# Reading a nanobody's interface with CutA, one mutation at a time

A tyrosine sits between a proline and a serine in a loop of CutA, a divalent-cation tolerance protein from Pseudomonadota. That loop, with nearby helices and strands, is the site for this nanobody. None of these designs has been made or tested, so all structures and binding effects are predictions.

Target: MAVIAVLTNLPDSETAFNLAREVVHLRLAACANVLAPATSFYRWEGREEQATEVPVLIKSTPECYVRLESAIRKLHPYSLPEIIAWPLEGSPAYLRWVEQECQPEGAAVPKP

Starting nanobody: QVQLVESGGGLVQAGGSLRLSCAASGYTDSIWRMGWFRQAPGKEREGVAAMYAEVPYTLYADSVKGRFTISRDKGKNTVYLQMDSLKPEDTATYYCAAILRTGGRKAEIQWGQGTQVTVSS

Computed backbone of the complex, before any changes:
């Protein structure tokens, strides 16, 4: 049973909600949690910066990852968005549900 | 750099229709979202409708949903706002806007010059 978490940070709630809704709609994720705002500290172009961002925590599968990453890039306003992933362990029933809801081929589009 | 040129504004009676257009030129591959904002005198500028460049999704303000339709041509460089069932409350300067994916960890916004829409009773 293989499930992954994927984390991305959006600049505002509207963008985070749109991304979360869409990756679930496309069946590239079973669940996407829009979390409380975070303060991000980072270095960019030689300067230390900070910004408020809205984390989105996505539960998906390794089989969906490439398509999920592609969808995130299209739904994200940054040219270098944070997209990181790690394996999950958890209750067997929940992990089975994640696998059942995710469609590695994306939305239900007939194959030739 | 991206340039936006709006057209199609004017005077129309309540219940009527107008179609706004916004032609984008320059470095248009950087466009993440395009859409329309409006600002009535003495009010804050508000979002009206938007369309993502790379996915078939549109967004509408609640006040225009069902009356306004955003669309684009096959070339993706011109977006349109079809405004039907216009009300006097729709009177505003309408601005085309493009949100650009050029800043790494920042999104930049490019504005058009604005076009006036006046809806008379």
């Amino acid at each position: 049973m293989a499930v992954i978490a994927v984390l991305t940070n959006l600049p505002d709630s509207e963008t985070a909600f749109n991304l979360a809704r869409e990756v679930v709609h496309l069946r590239l994720a079973a669940c996407a949690n829009v979390l409380a705002p975070a303060t991000s500290f980072y270095r960019w172009e030689g300067r230390e910066e900070q910004a408020t961002e809205v984390p989105v925590l996505i539960k998906s599968t390794p089989e969906c990852y490439v398509r999920l990453e592609s969808a995130i890039r299209k739904l994200h306003p940054y040219s270098l968005p944070e997209i990181i992933a790690w394996p999950l362990e958890g209750s067997p029933a929940y992990l089975r549900w994640v696998e059942q809801e995710c469609q590695p081929e994306g939305a239900a589009v007939p194959k030739p | 750099q991206v340039q936006l040129v709006e057209s199609g504004g004017g005077l129309v009676q309540a219940g009527g229709s107008l179609r706004l257009s916004c032609a984008a030129s320059g470095y248009t591959d950087s466009i993440w979202r395009m859409g329309w904002f409006r600002q009535a005198p003495g009010k804050e500028r508000e979002g009206v409708a938007a369309m993502y460049a790379e996915v078939p999704y549109t967004l509408y303000a609640d006040s225009v949903k069902g009356r306004f339709t955003i669309s684009r041509d096959k070339g993706k460089n011109t977006v349109y706002l079809q405004m039907d069932s216009l009300k006097p409350e729709d009177t505003a300067t309408y601005y085309c806007a493009a949100i650009l994916r050029t800043g790494g960890r920042k999104a930049e916004i490019q504005w058009g010059q604005g076009t006036q829409v006046t809806v008379s009773s």

Numbering runs sequentially along each chain, with no antibody scheme. Each step mutates the best design so far, called the template, and is judged against it.

## Step 1: Y57L

With Y57L in CDR2, the modelled interface improves greatly. The tyrosine hydrogen-bonds to the target's helical E22, whereas leucine only grazes N18, E22 and L75. The binder's L59 also settles against target N18, so a smaller side chain may let CDR2 fit the helix better. This becomes the template.

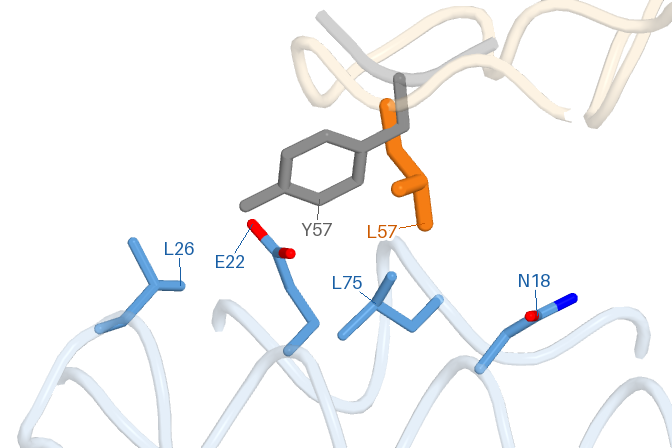
Y57L near target N18, E22, L26 and L75, with the old side chain gray, the new one orange and target residues blue. These views use one predicted model apiece and draw its polar contacts as dashes; the text goes by what most predictions agree on, which may be fewer bonds.

## Step 2: Y52A + G104R

Y52A in CDR2 plus G104R in CDR3 ranks far lower. In the template, Y52 leans on target L75 and G104 hydrogen-bonds through its backbone to target S79. The variant cannot be placed reliably, so lost packing and crowding by arginine are only possible explanations.

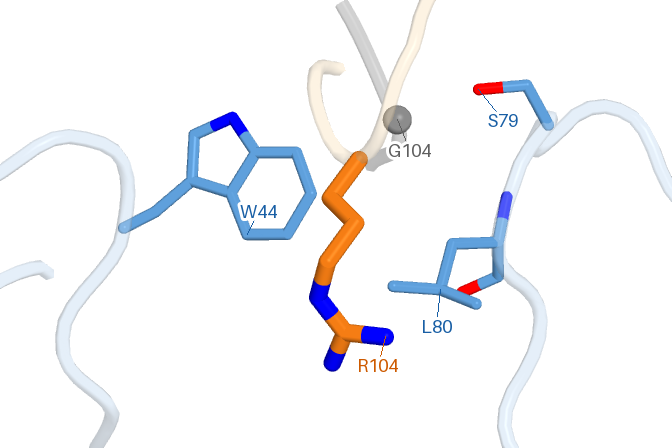
G104R laid onto the template's pose, beside target W44, S79 and L80.

## Step 3: G104L + A107F

Predicted affinity is higher with G104L + A107F, both in CDR3. L104 keeps a backbone bond to target S79, adds one to L80, and nestles against W44 and L80. Where alanine merely brushes target P77, F107 meets P11, P77 and Y78. Either mutation could help by covering nonpolar surface, and both carry forward.

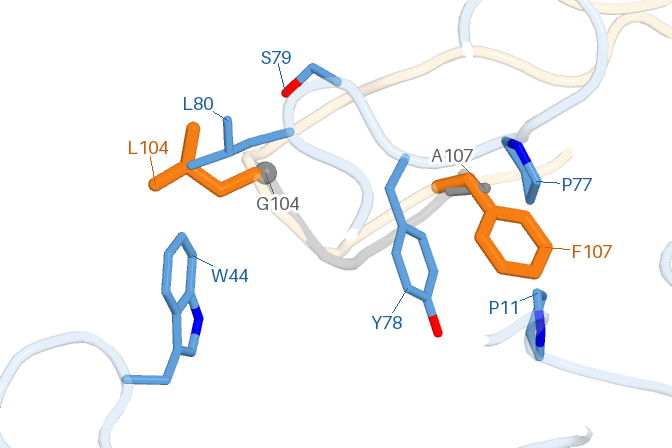
G104L + A107F with target P11, W44, P77, Y78, S79 and L80.

## Step 4: A53V

A53V leaves predicted binding essentially unchanged. Neither side chain at this CDR2 position stays in contact with CutA, which probably explains why. The template keeps alanine.

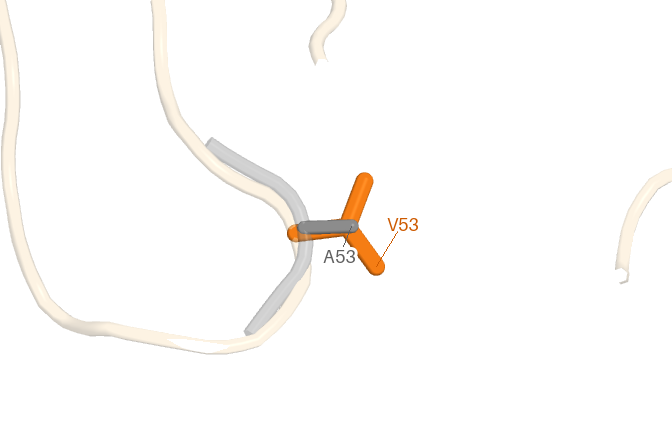
A53V, with no target residue close enough to draw.

## Step 5: L104P + F107S + I109R

The CDR3 combination L104P + F107S + I109R ranks higher and becomes the template. Proline still rests against target W44 and L80 and keeps the backbone bond to L80, while the binder's G103 takes over the backbone pairing with target S79. The binder's R101 gains a bond to the backbone of target Y78.

S107 touches only target P77, and position 109 has no lasting contact before or after. Proline may stiffen the loop in a useful shape, but no single mutation can take the credit.

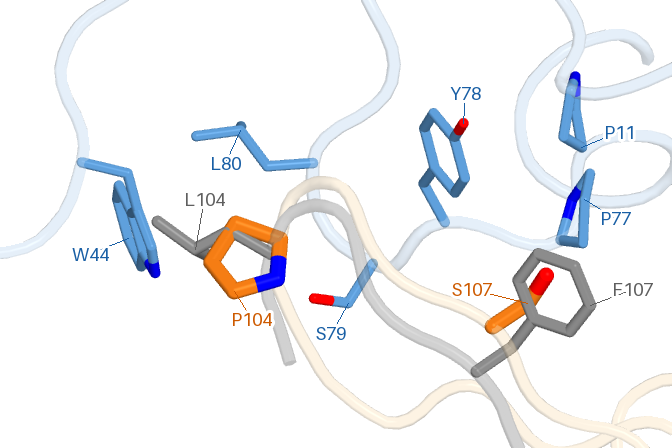
L104P + F107S with target P11, W44, P77, Y78, S79 and L80.

## Step 6: L57T + L59R

The modelled interface deteriorates sharply with L57T + L59R in CDR2. Threonine stays against target E22 and adds a hydrogen bond to it. Position 59, however, trades its contact with target N18 for a positive charge near target R21. Repulsion is a plausible cause, though losing L57 may also matter.

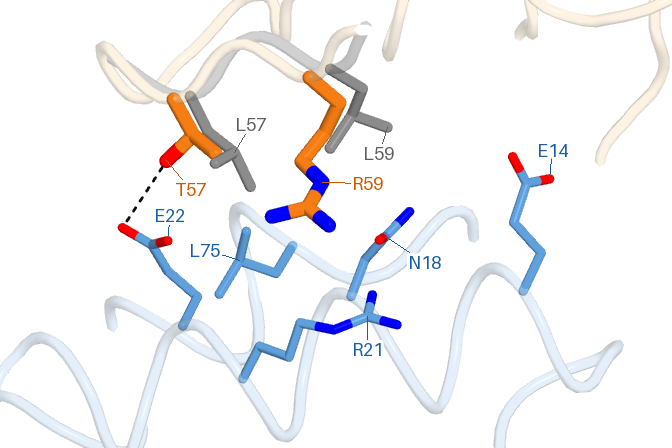
L57T + L59R with target E14, N18, R21, E22 and L75.

## Step 7: Y52F + L57Y + S107T

Y52F + L57Y + S107T greatly reduces predicted binding. F52, Y57 and T107 keep their respective target partners L75, E22 and P77, and Y57 also reaches L75. In CDR3, backbone bonding to target S79 shifts from G103 to P104. These modest differences do not readily explain so large a drop.

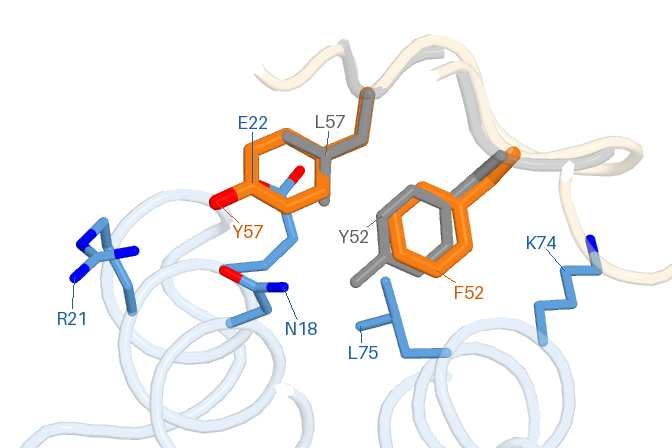
Y52F + L57Y with target N18, R21, E22, K74 and L75.

## Step 8: G103Y + P104A + R105S

Rewriting CDR3 with G103Y + P104A + R105S gives much lower predicted affinity. R105 lies against target Y42 and Y78 and forms a salt bridge with E53, while serine offers just a hydrogen bond to Y42. Y103 now meets target W44, A104 moves to target Y42 and Y78, and their backbone bonds to S79 and L80 disappear. The loop appears to sit differently.

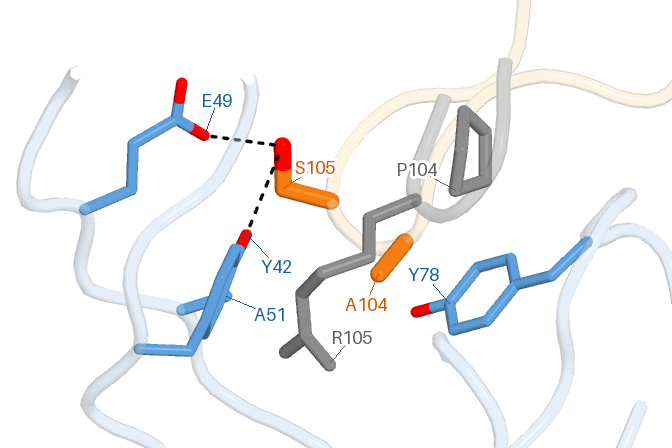
P104A + R105S near target Y42, E49, A51 and Y78, with the old binder laid onto the new pose.

## Step 9: V55M

V55M in CDR2 ranks about level with the template. Methionine keeps valine's contact with target K74 and extends to L75. The extra reach brings no evident benefit, so valine stays.

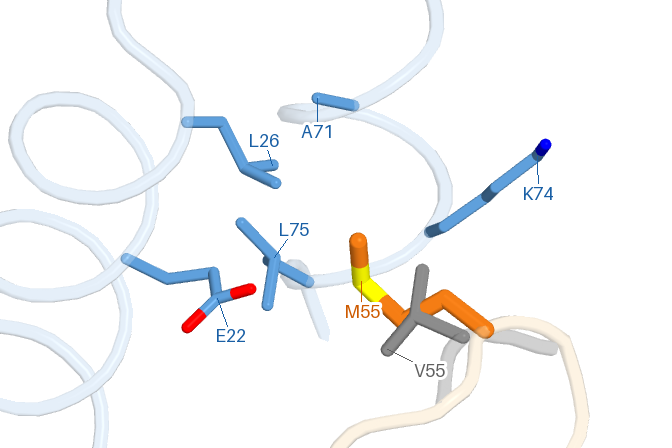
V55M with target E22, L26, A71, K74 and L75.

## Step 10: W32F

Predicted binding holds steady with W32F in CDR1. Phenylalanine still covers target L75, H76 and P77, but loses the T15 contact and tryptophan's hydrogen bonds to the backbone of K74 and H76. Aromatic packing seems to matter more here than those bonds. The template retains tryptophan.

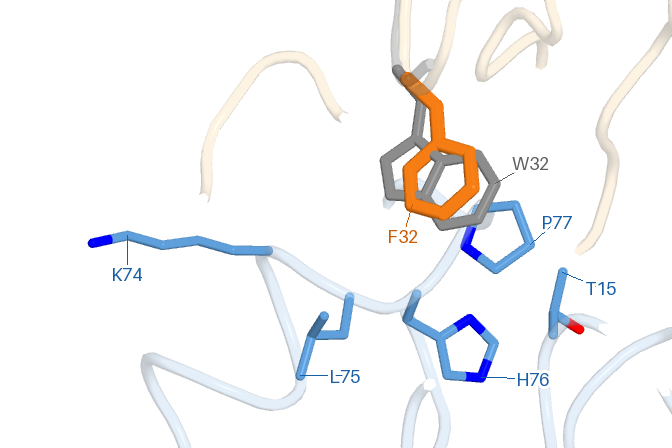
W32F with target T15, K74, L75, H76 and P77.

## Step 11: G103I + R105L

G103I + R105L ranks lower. I103 preserves glycine's backbone bonds to target S79. L105 touches target Y42 and W44 but gives up Y78 and the E53 salt bridge. Losing arginine is the likelier cause, and a new salt bridge from the binder's K106 to target E49 apparently does not compensate.

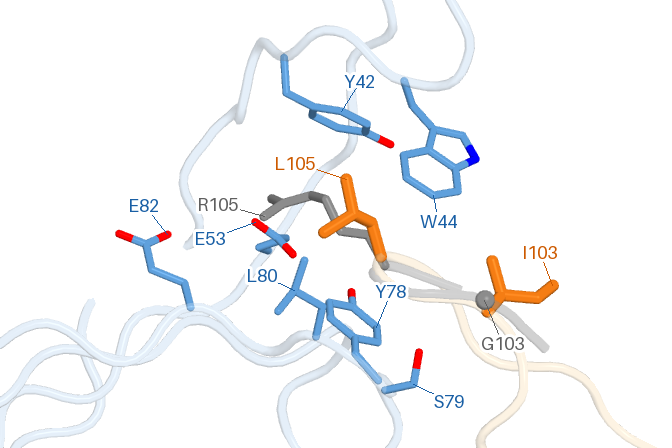
G103I + R105L with target Y42, W44, E53, Y78, S79, L80 and E82.

## Step 12: P104A

With P104A, predicted affinity is about the same. Alanine keeps the contacts with target W44 and L80, and its backbone, which has the NH that proline lacks, also bonds to target S79. Proline remains in the template, but its ring looks dispensable, and this mutation alone does not account for step 8.

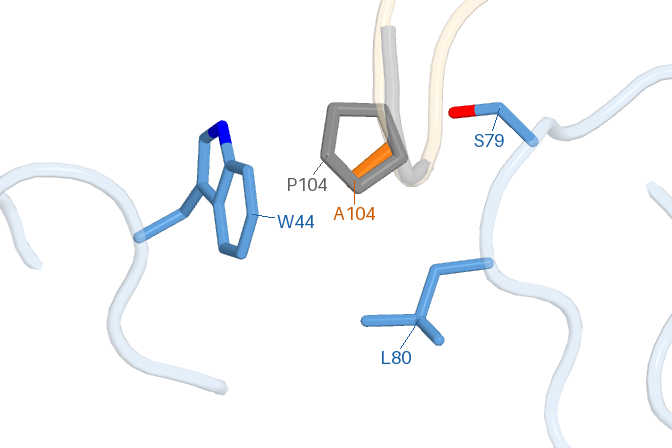
P104A with target W44, S79 and L80.

## Step 13: L59E

L59E reduces predicted binding. Glutamate hydrogen-bonds to target N18, which leucine simply rests against, but it brings a negative charge close to target E14. The salt bridge from the binder's R33 to E14 is also lost. The electrostatic cost probably outweighs the new bond.

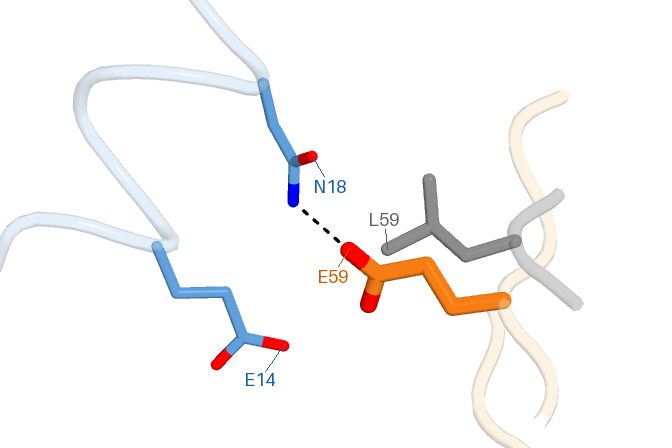
L59E with target E14 and N18.

## Step 14: L57Y

Restoring the original tyrosine with L57Y ranks far lower. Both side chains lie against target E22, so the contacts do not explain the gap. Still, the result mirrors step 1 and suggests that this mutation could be enough to cause the drop in step 7.

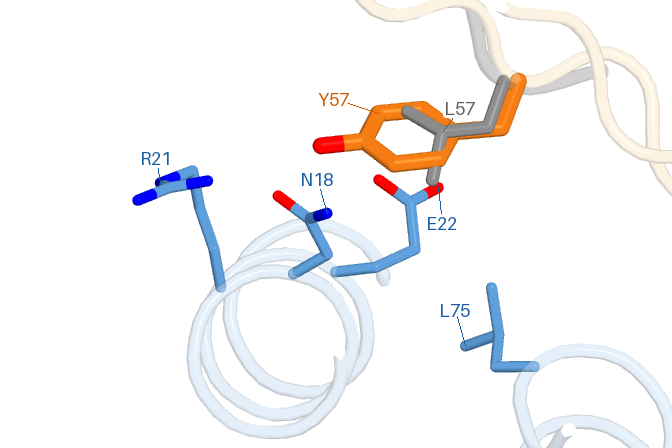
L57Y with target N18, R21, E22 and L75.

## Step 15: Y52E

Y52E makes the modelled interface deteriorate markedly. Tyrosine sits against target L75, while glutamate only skims K74 and L75, and the binder's L57 loses touch with target E22. A charged group is probably a poor substitute for a ring beside that nonpolar leucine on the target.

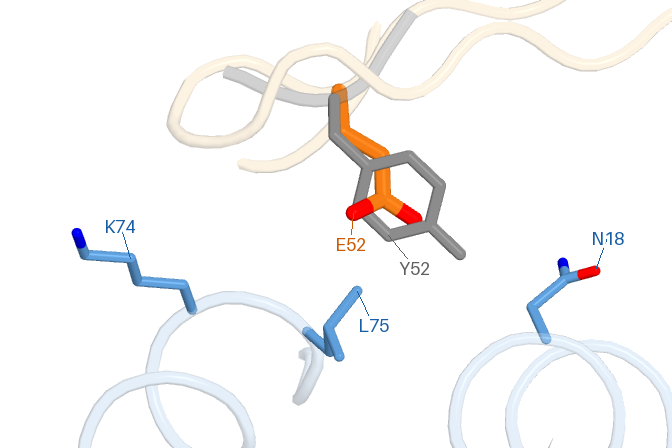
Y52E with target N18, K74 and L75.

## Step 16: R101M + P104H

Predicted affinity is far lower for R101M + P104H in CDR3. Methionine stays against target P77 and Y78 but cannot reproduce arginine's hydrogen bonds to the backbone of R73, H76 and Y78. Histidine keeps target W44 but loses both packing and backbone bonding with L80. Either loss could contribute.

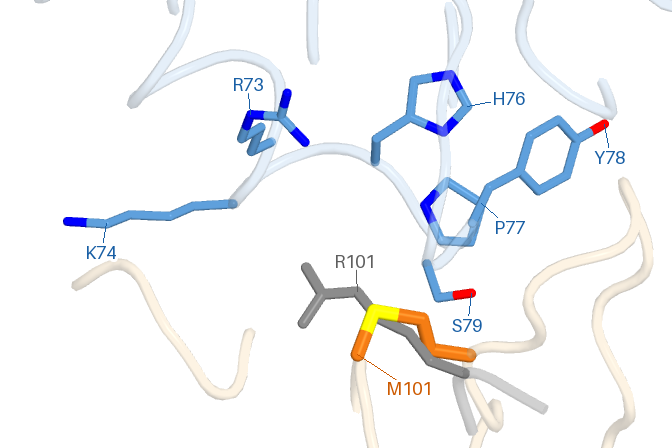
R101M with target R73, K74, H76, P77, Y78 and S79.

## Step 17: L59F + R101A

L59F + R101A ranks far below the template. No dependable pose emerges, so the new contacts are unknown. Alanine lacks the group R101 uses to bond to the target's backbone, a likely cost, but replacing L59 with a bulkier ring beside target N18 may also hurt.

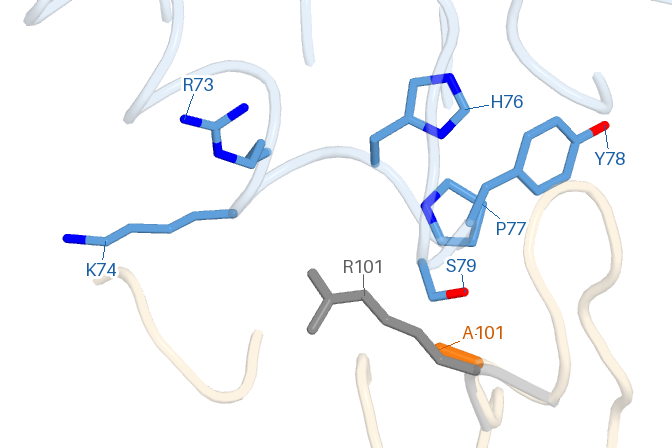
R101A with target R73, K74, H76, P77, Y78 and S79.

## The resulting design

The best design is the template from step 5, which differs from the start by Y57L + G104P + A107S + I109R. It ranks far higher than the starting nanobody, and its interface is predicted with confidence.

Final nanobody: QVQLVESGGGLVQAGGSLRLSCAASGYTDSIWRMGWFRQAPGKEREGVAAMYAEVPLTLYADSVKGRFTISRDKGKNTVYLQMDSLKPEDTATYYCAAILRTGPRKSERQWGQGTQVTVSS

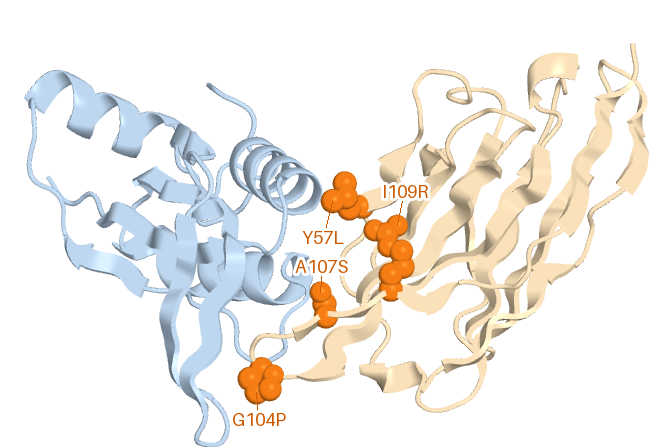
The final complex, with CutA pale blue, the nanobody pale orange and side chains that differ from the start as orange spheres.

## What CutA wants from a binder

The predictions favor a CDR3 that follows the target's loop from H76 to L80. The binder's R101 bonds to the target's backbone, positions 103 and 104 pair with target S79 and L80, and R105 joins target Y42, Y78 and E53. Every variant lacking either arginine ranks lower, though each carries other mutations too. At binder position 104, proline and alanine suit target W44 and L80 about equally.

Along the helices, the models favor mostly nonpolar binder side chains: tryptophan or phenylalanine at 32, tyrosine at 52, valine or methionine at 55, and leucine at 57 and 59. The binder's R33 adds a salt bridge to target E14. Leucine in place of tyrosine at 57 is the clearest single gain.

The predictions disfavor glutamate at 52 and 59, and possibly any charge at 59, where target E14 and R21 are both within reach. On this helical surface, a well-fitting nonpolar side chain appears to be worth more than an extra hydrogen bond.